Researcher: Our target is a LysR family transcriptional regulator from Pseudomonadota, possibly a single domain of it.

Target sequence: MEIDEDMTLKKIQTVLAFMRCGNLSKTAAEMQLSNVSVHKALHSLESALRCPLFKNEGRNLIPLKSAYVFEERAQKIVQDIFITVNKTREA

Starting minibinder: SPNGFSEKELSLYAAFLEYLRDQVKKDSAEVADLLLKLARMLKEGASREEILEQIEKIEKAVEKDVEKLPEEAKKMIKQVVQELKNN

Predicted starting complex, target first:
Amino acid sequence: MEIDEDMTLKKIQTVLAFMRCGNLSKTAAEMQLSNVSVHKALHSLESALRCPLFKNEGRNLIPLKSAYVFEERAQKIVQDIFITVNKTREA
Amino acid sequence: SPNGFSEKELSLYAAFLEYLRDQVKKDSAEVADLLLKLARMLKEGASREEILEQIEKIEKAVEKDVEKLPEEAKKMIKQVVQELKNN
Repeated sequence: MEIDEDMTLKKIQTVLAFMRCGNLSKTAAEMQLSNVSVHKALHSLESALRCPLFKNEGRNLIPLKSAYVFEERAQKIVQDIFITVNKTREA
Repeated sequence: SPNGFSEKELSLYAAFLEYLRDQVKKDSAEVADLLLKLARMLKEGASREEILEQIEKIEKAVEKDVEKLPEEAKKMIKQVVQELKNN
């Protein structure tokens, strides 16, 4: 099983930033992206996973249970990437 | 694609337009309906000329309802339509 090419580290980090920030505008500011680009990243990652992570509720974009599962696992992946970079540079 | 975007990119823009429709539907039914129609046109493979015509209708409706629409929604509408025009 291959990881979908549209599942990029930047999109993963964008989803994690959204989980921390709680809305598109704050996420866009943190990631230095437009609101359109943040929304596209979230939706693109859902498509790559073939699994919804968020739902529209009124004017809010609300995390589903799947988003919390993804967040827990993805945080560890991102952390391990940073550890790998640091360990490689210390070699 | 007749629009210079891949089907995946068009689907992402359509999803954002549906999100915007939900943001504004209580403020302007006309703007909301036009945004949703544009989203459907993108998913159905409408021509670039048809897309630009729909964008013009959206821009005119936004200007007409400028005082009724939230500032952030107007900003996001301007961003997405400009990106669609820049292809």

How does the design sit?

Modeller: Structures and binding effects here are all computed, and none is experimentally tested. Along binder helix 1, L12, Y13, A15, F16 and Y19 cover target L24, V36, H39, K40, H43 and S44. Binder K8 pairs with target D6, while D22 reaches target N56, and Q23 and D27 meet target R59. From helix 4, E72 and M76 contact target N35, E72 also bonds to target S25, and E83 pairs with target K40.

Researcher: Tag the K8L, F16A mutant as better, worse or a tie.

Modeller: Far worse, by prediction, with no reliable placement on the target. Leucine cannot form the salt bridge to target D6, and alanine lacks the ring that covered target V36 and H39. Either could matter. The starting design remains the parent.

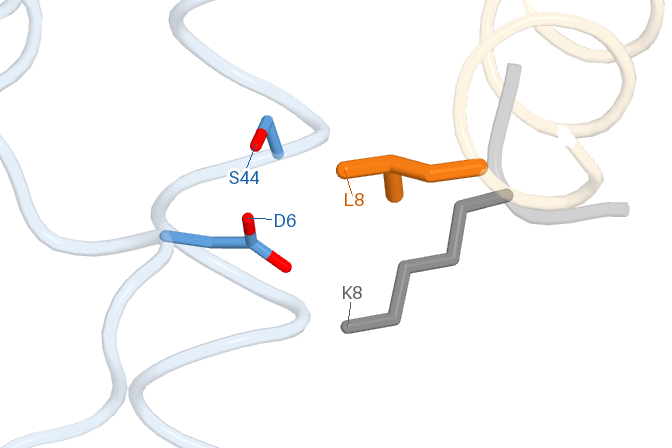
K8L near target D6 and S44, with the mutant overlaid on the parent's pose, the old side chain gray, the new one orange and target residues blue. Throughout, dashed lines are the polar contacts of just the one model drawn; the text follows the consensus of the predictions, so the two can differ.

Researcher: Are L12I, Y13F and Y19H likely to make the binder stickier?

Modeller: No, likely far less sticky, and the pose is uncertain. The edits reshape the side chain against target K40, H43 and S44, remove a hydroxyl near target K40, and put a smaller, more polar ring against target L24 and H39. Their effects can't be separated.

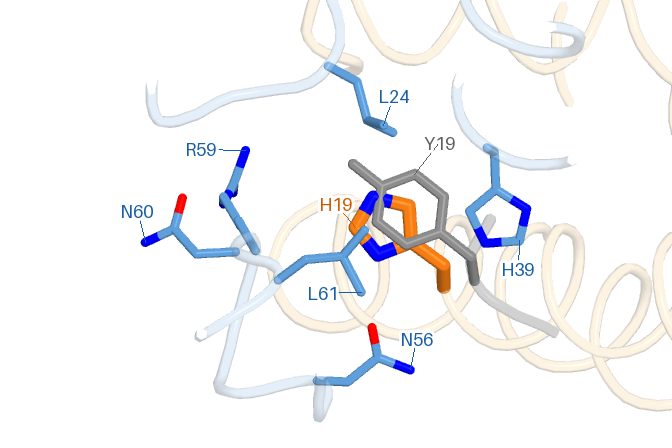
Y19H among target L24, H39, N56 and L61.

Researcher: If we introduced S11D and Q79E, should we expect an improvement?

Modeller: Yes, a large one is expected. In helix 4, Q79 only grazed target S34, N35 and V36, whereas E79 hydrogen-bonds to N35, including its backbone. A carboxylate is a good acceptor, which may explain the gain. Binder position 11 goes from brushing target H43 to no lasting contact. Both edits enter the parent.

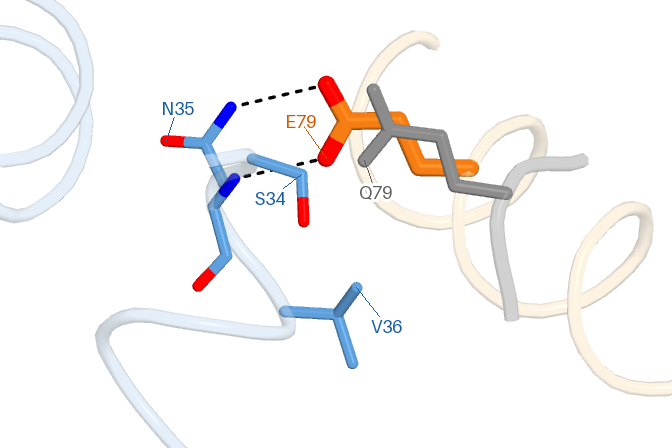
Q79E beside target S34, N35 and V36.

Researcher: Say whether K8L with E18Y raises binding.

Modeller: It doesn't; predicted binding falls sharply. L8 merely skims target D6, where lysine made a salt bridge, and binder position 18 has no stable contact either way. Both edits trade surface charge for hydrophobic groups, but the contacts don't clearly explain so large a drop.

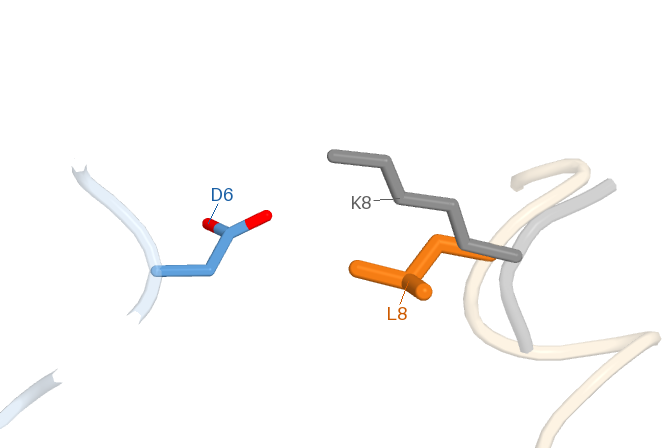
K8L next to target D6.

Researcher: Tell me if E9S with E72D compromises binding.

Modeller: Yes, modelled binding is weaker. Binder E72 hydrogen-bonded to target S25, and aspartate, one carbon shorter, hardly reaches it. Reach may be the issue, although E9S, which makes no firm contact before or after, could contribute.

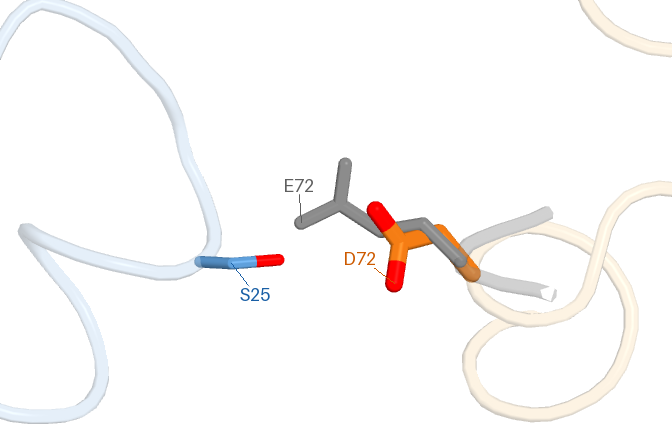
E72D next to target S25.

Researcher: How would you tag E9N, Y19L and Q23N together?

Modeller: Predicted far worse, without a dependable pose. Position 9 made no regular contact, but binder Y19 lay against target L24, H39 and L61, and Q23 packed and hydrogen-bonded with target R59. Smaller side chains may fall short of both sites.

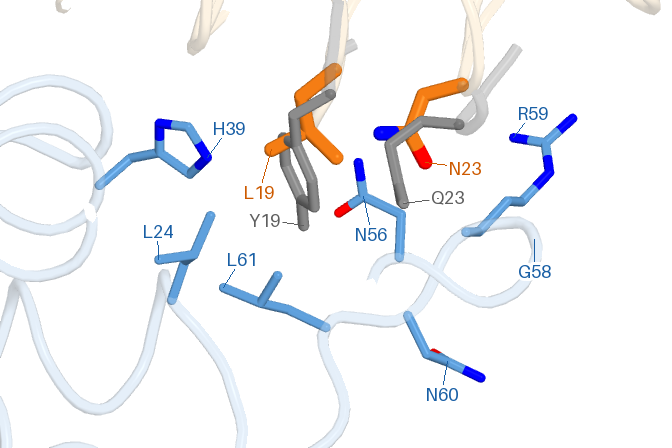
Y19L and Q23N near target L24, H39, R59 and L61.

Researcher: Is the Y19R, L52K mutant likely to be stickier?

Modeller: No, likely much less sticky, with no convincing docked position. Arginine brings a flexible, charged chain to the partly hydrophobic patch of target L24, H39 and L61. Binder L52, in helix 3, had no consistent target contact, though lysine there might disturb the fold.

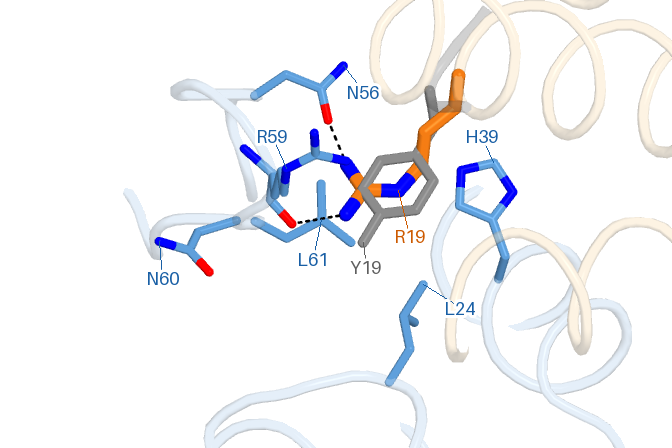
Y19R among target L24, H39, N56 and L61.

Researcher: Should we expect L12E with D22N to improve the binder?

Modeller: Yes, improvement is expected. Binder E12 gives up leucine's packing with target H43 and S44 but stays against K40, whose positive charge may suit it. N22 loses the hydrogen bond to target N56. Elsewhere, binder D11 gains one to target H43, Q23 loses one to target R59, and K8 lies near the like charge of target K11. This mixed exchange doesn't fully explain the gain. Both edits carry forward.

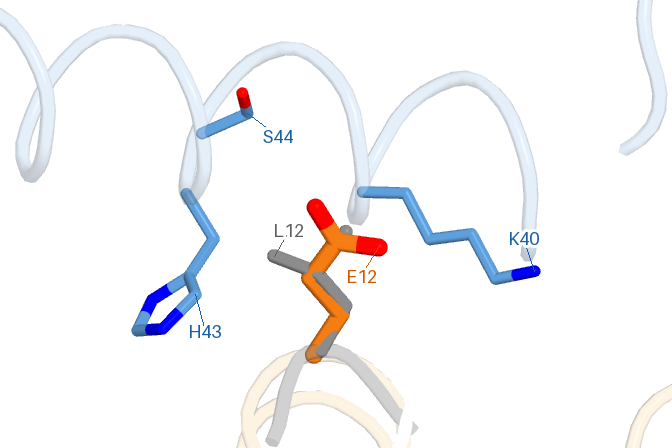
L12E beside target K40, H43 and S44.

Researcher: Do Y19F, K26D and D65N raise binding?

Modeller: They do, in the prediction. F19 keeps tyrosine's packing on target L24, H39 and L61, suggesting the hydroxyl is dispensable. Binder position 26 still only brushes target R59, though its charge is now complementary, and loop position 65 has no settled contact. Binder K8 gains a hydrogen bond to target S44, and E79 one to the backbone of target V36. All three edits join the parent, with the credit unresolved.

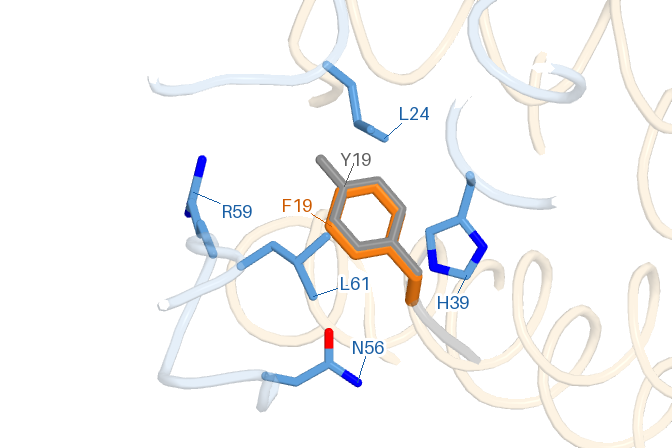
Y19F among target L24, H39 and L61.

Researcher: Tell me if Q23Y with V66P compromises binding.

Modeller: It doesn't; predicted binding strengthens. Q23 hydrogen-bonded to the backbone of target R59. Y23 instead bonds to R59 through its own backbone and keeps the packing, and aromatic rings often suit arginine. Binder F19 now also reaches target N56. Proline might stiffen the binder loop at 66, which doesn't engage the target. This becomes the parent.

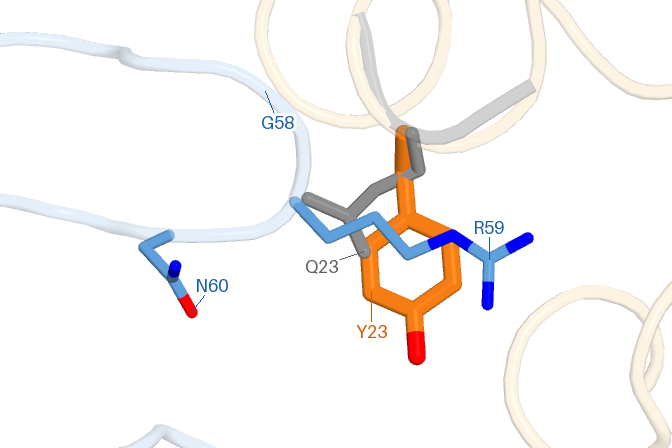
Q23Y beside target G58, R59 and N60.

Researcher: Tag the D11S, N22D, Y23Q mutant.

Modeller: Worse, as modelled. All three restore starting residues. S11 still hydrogen-bonds to target H43, and position 22 still skims target N56 and G58. Q23 returns to bonding with the backbone of target R59, and binder F19 loses target N56. That fits a preference for tyrosine at 23, without isolating it.

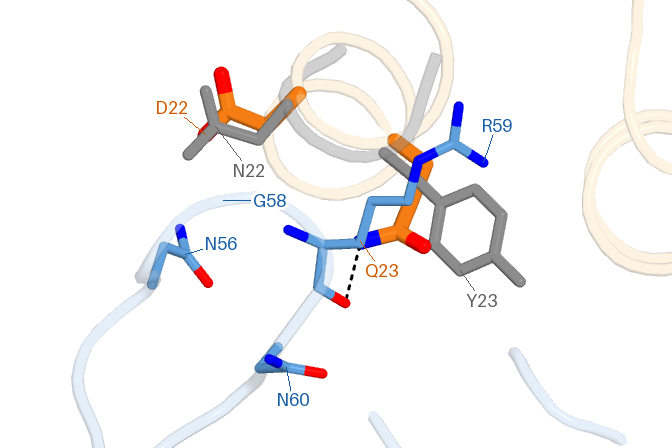
Y23Q and N22D near target N56, G58 and R59.

Researcher: Are K8E and L69M likely to make it stickier?

Modeller: No, likely about unchanged. E8 loses the salt bridge to target D6 and the hydrogen bond to target S44, and exchanges one like-charged neighbour, target K11, for another, D6. Loop position 69 has no persistent contact. So the salt bridge looks dispensable here, and its loss may not explain the K8L mutants. The parent stays.

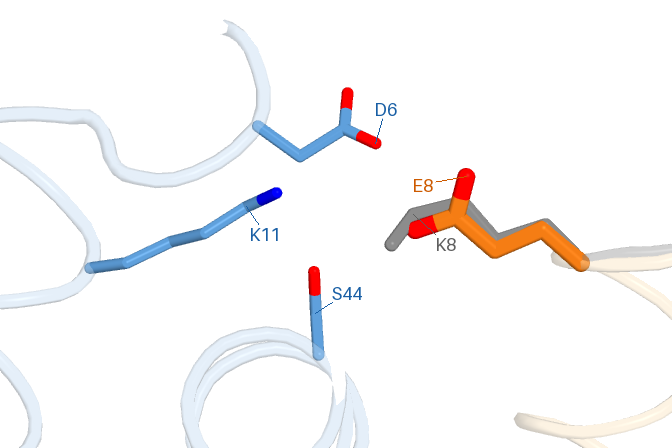
K8E near target D6, K11 and S44.

Researcher: If we introduced D11R, E12D and F19W, should the binder improve?

Modeller: No, expect a decline. R11 loses the hydrogen bond to target H43, although D12 makes one. The bulkier W19 keeps target L24, H39 and L61 but loses N56, perhaps through poorer fit. In helix 4, E79 loses its bond to target V36 while E83 gains one to target S34.

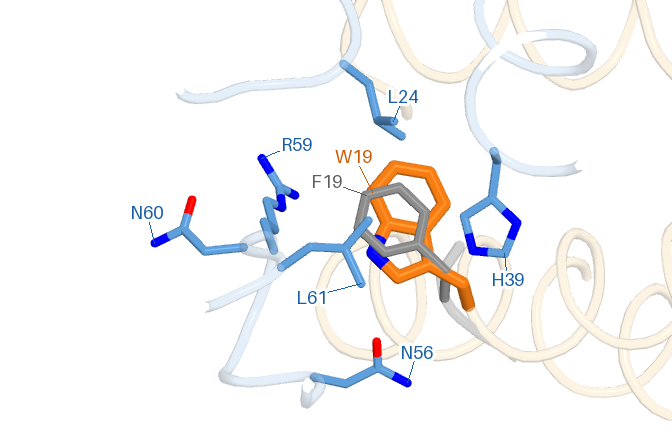
F19W among target L24, H39, N56 and L61.

Researcher: Say whether F19E, N22L and E72Y raise binding.

Modeller: They don't; the prediction is far weaker, with no trustworthy pose. Glutamate puts charge where the ring packed against target L24 and L61, plausibly a costly exchange. Leucine also replaces a polar residue near target N56, and tyrosine replaces the carboxylate bonded to target S25.

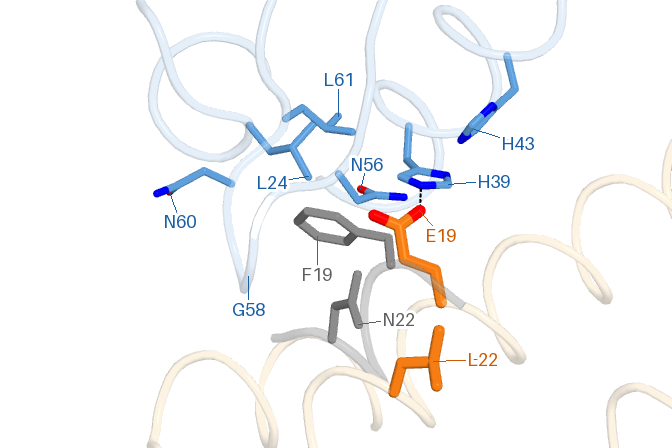
F19E and N22L near target L24, H39, N56 and L61.

Researcher: Does Y13F with F19L compromise binding?

Modeller: Yes, predicted binding drops. F13 still lies against target K40, but loses the hydrogen bond to it and the packing with target V36. L19 retains target L24, H39 and L61 but misses N56. Binder K8 also loses its salt bridge, while E79 gains packing on target N35. Keeping both positions hydrophobic appears insufficient.

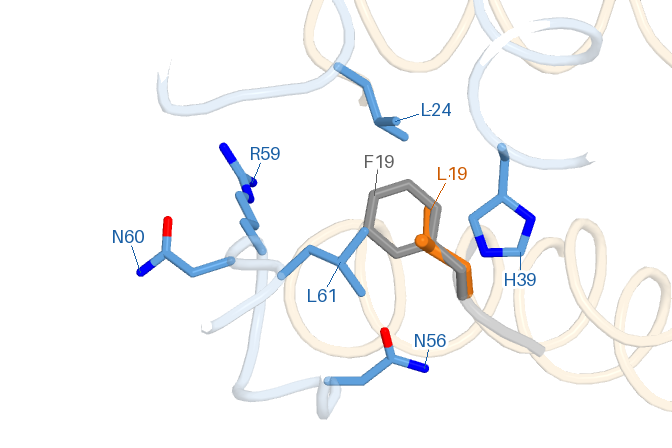
F19L among target L24, H39, N56 and L61.

Researcher: Better, worse or a tie for F16L with E79Y?

Modeller: Worse, by prediction. L16 keeps target V36 and H39 but loses N35. Y79 packs against target V36 and hydrogen-bonds to target K40, yet gives up glutamate's bonds to the N35 and V36 backbone. Binder Y13 loses V36 too. New packing by binder D11 and F19 apparently doesn't compensate.

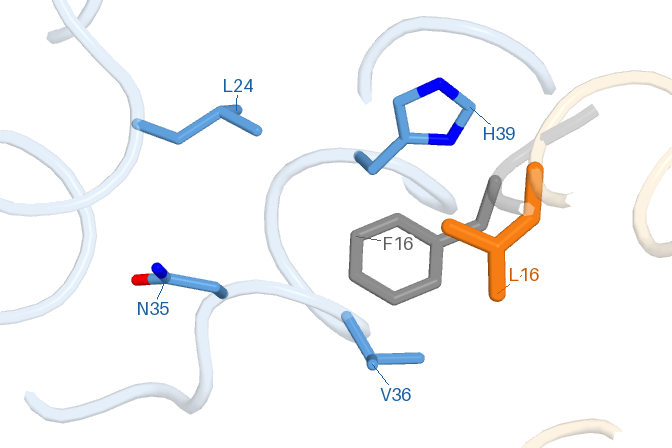
F16L beside target N35, V36 and H39.

Researcher: Are D11H and F19N likely to make it stickier?

Modeller: No, likely far less sticky. H11 loses the hydrogen bond to target H43. N19 keeps target H39 and forms a hydrogen bond to N56, but abandons L24 and L61, and binder E79 loses its bond to target V36. A small amide seems a poor substitute for covering those leucines.

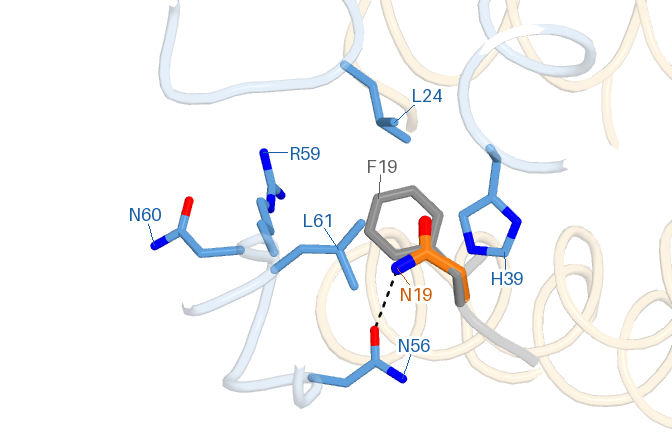
F19N among target L24, H39, N56 and L61.

Researcher: With F16V and F19V, should we expect an improvement?

Modeller: No, expect a steep decline, with the placement uncertain. The two rings spanned target L24, N35, V36, H39, N56 and L61. Valines probably can't fill that space, and their branching suits a helix less well.

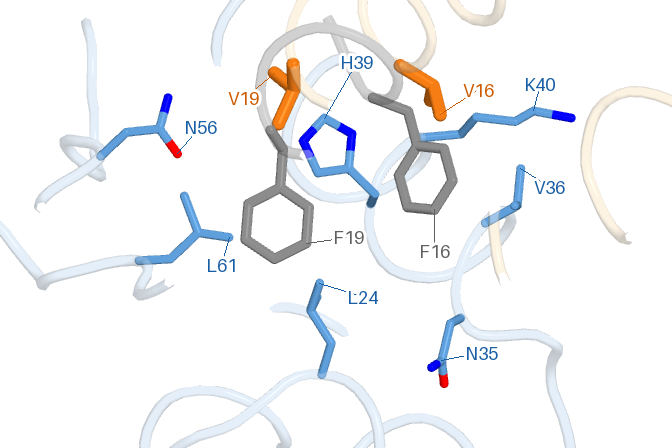
F16V and F19V near target L24, V36, H39 and L61.

Researcher: Which design comes out best overall?

Modeller: The parent carrying S11D, L12E, Y19F, D22N, Q23Y, K26D, D65N, V66P and Q79E. It is predicted to bind far better than the start, with a confidently modelled interface.

Final sequence: SPNGFSEKELDEYAAFLEFLRNYVKDDSAEVADLLLKLARMLKEGASREEILEQIEKIEKAVEKNPEKLPEEAKKMIKEVVQELKNN

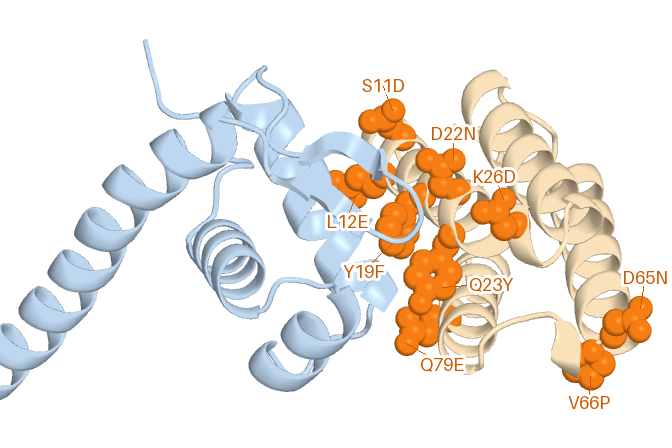
The final complex, with the target pale blue, the binder pale orange and side chains that differ from the start as orange spheres.

Researcher: What does this target want from a binder?

Modeller: Edits always came in groups, so individual preferences are inferences. The predictions favor aromatic rings along helix 1: Y13 against target V36 and K40, F16 over target N35, V36 and H39, F19 on target L24, H39, N56 and L61, and Y23 against target R59. Around these they favor acids: D11 at target H43, E12 by target K40, and, in helix 4, E72 reaching target S25 and E79 bonding to the backbone of target N35 and V36. The salt bridges from D27 to target R59 and E83 to target K40 persist, though neither residue was varied.

They disfavor shrinking position 16, shortening E72, and replacing the six-membered ring at 19 with something smaller, charged or bulkier. At position 8, lysine and glutamate both look acceptable, while leucine appears only in much poorer mutants.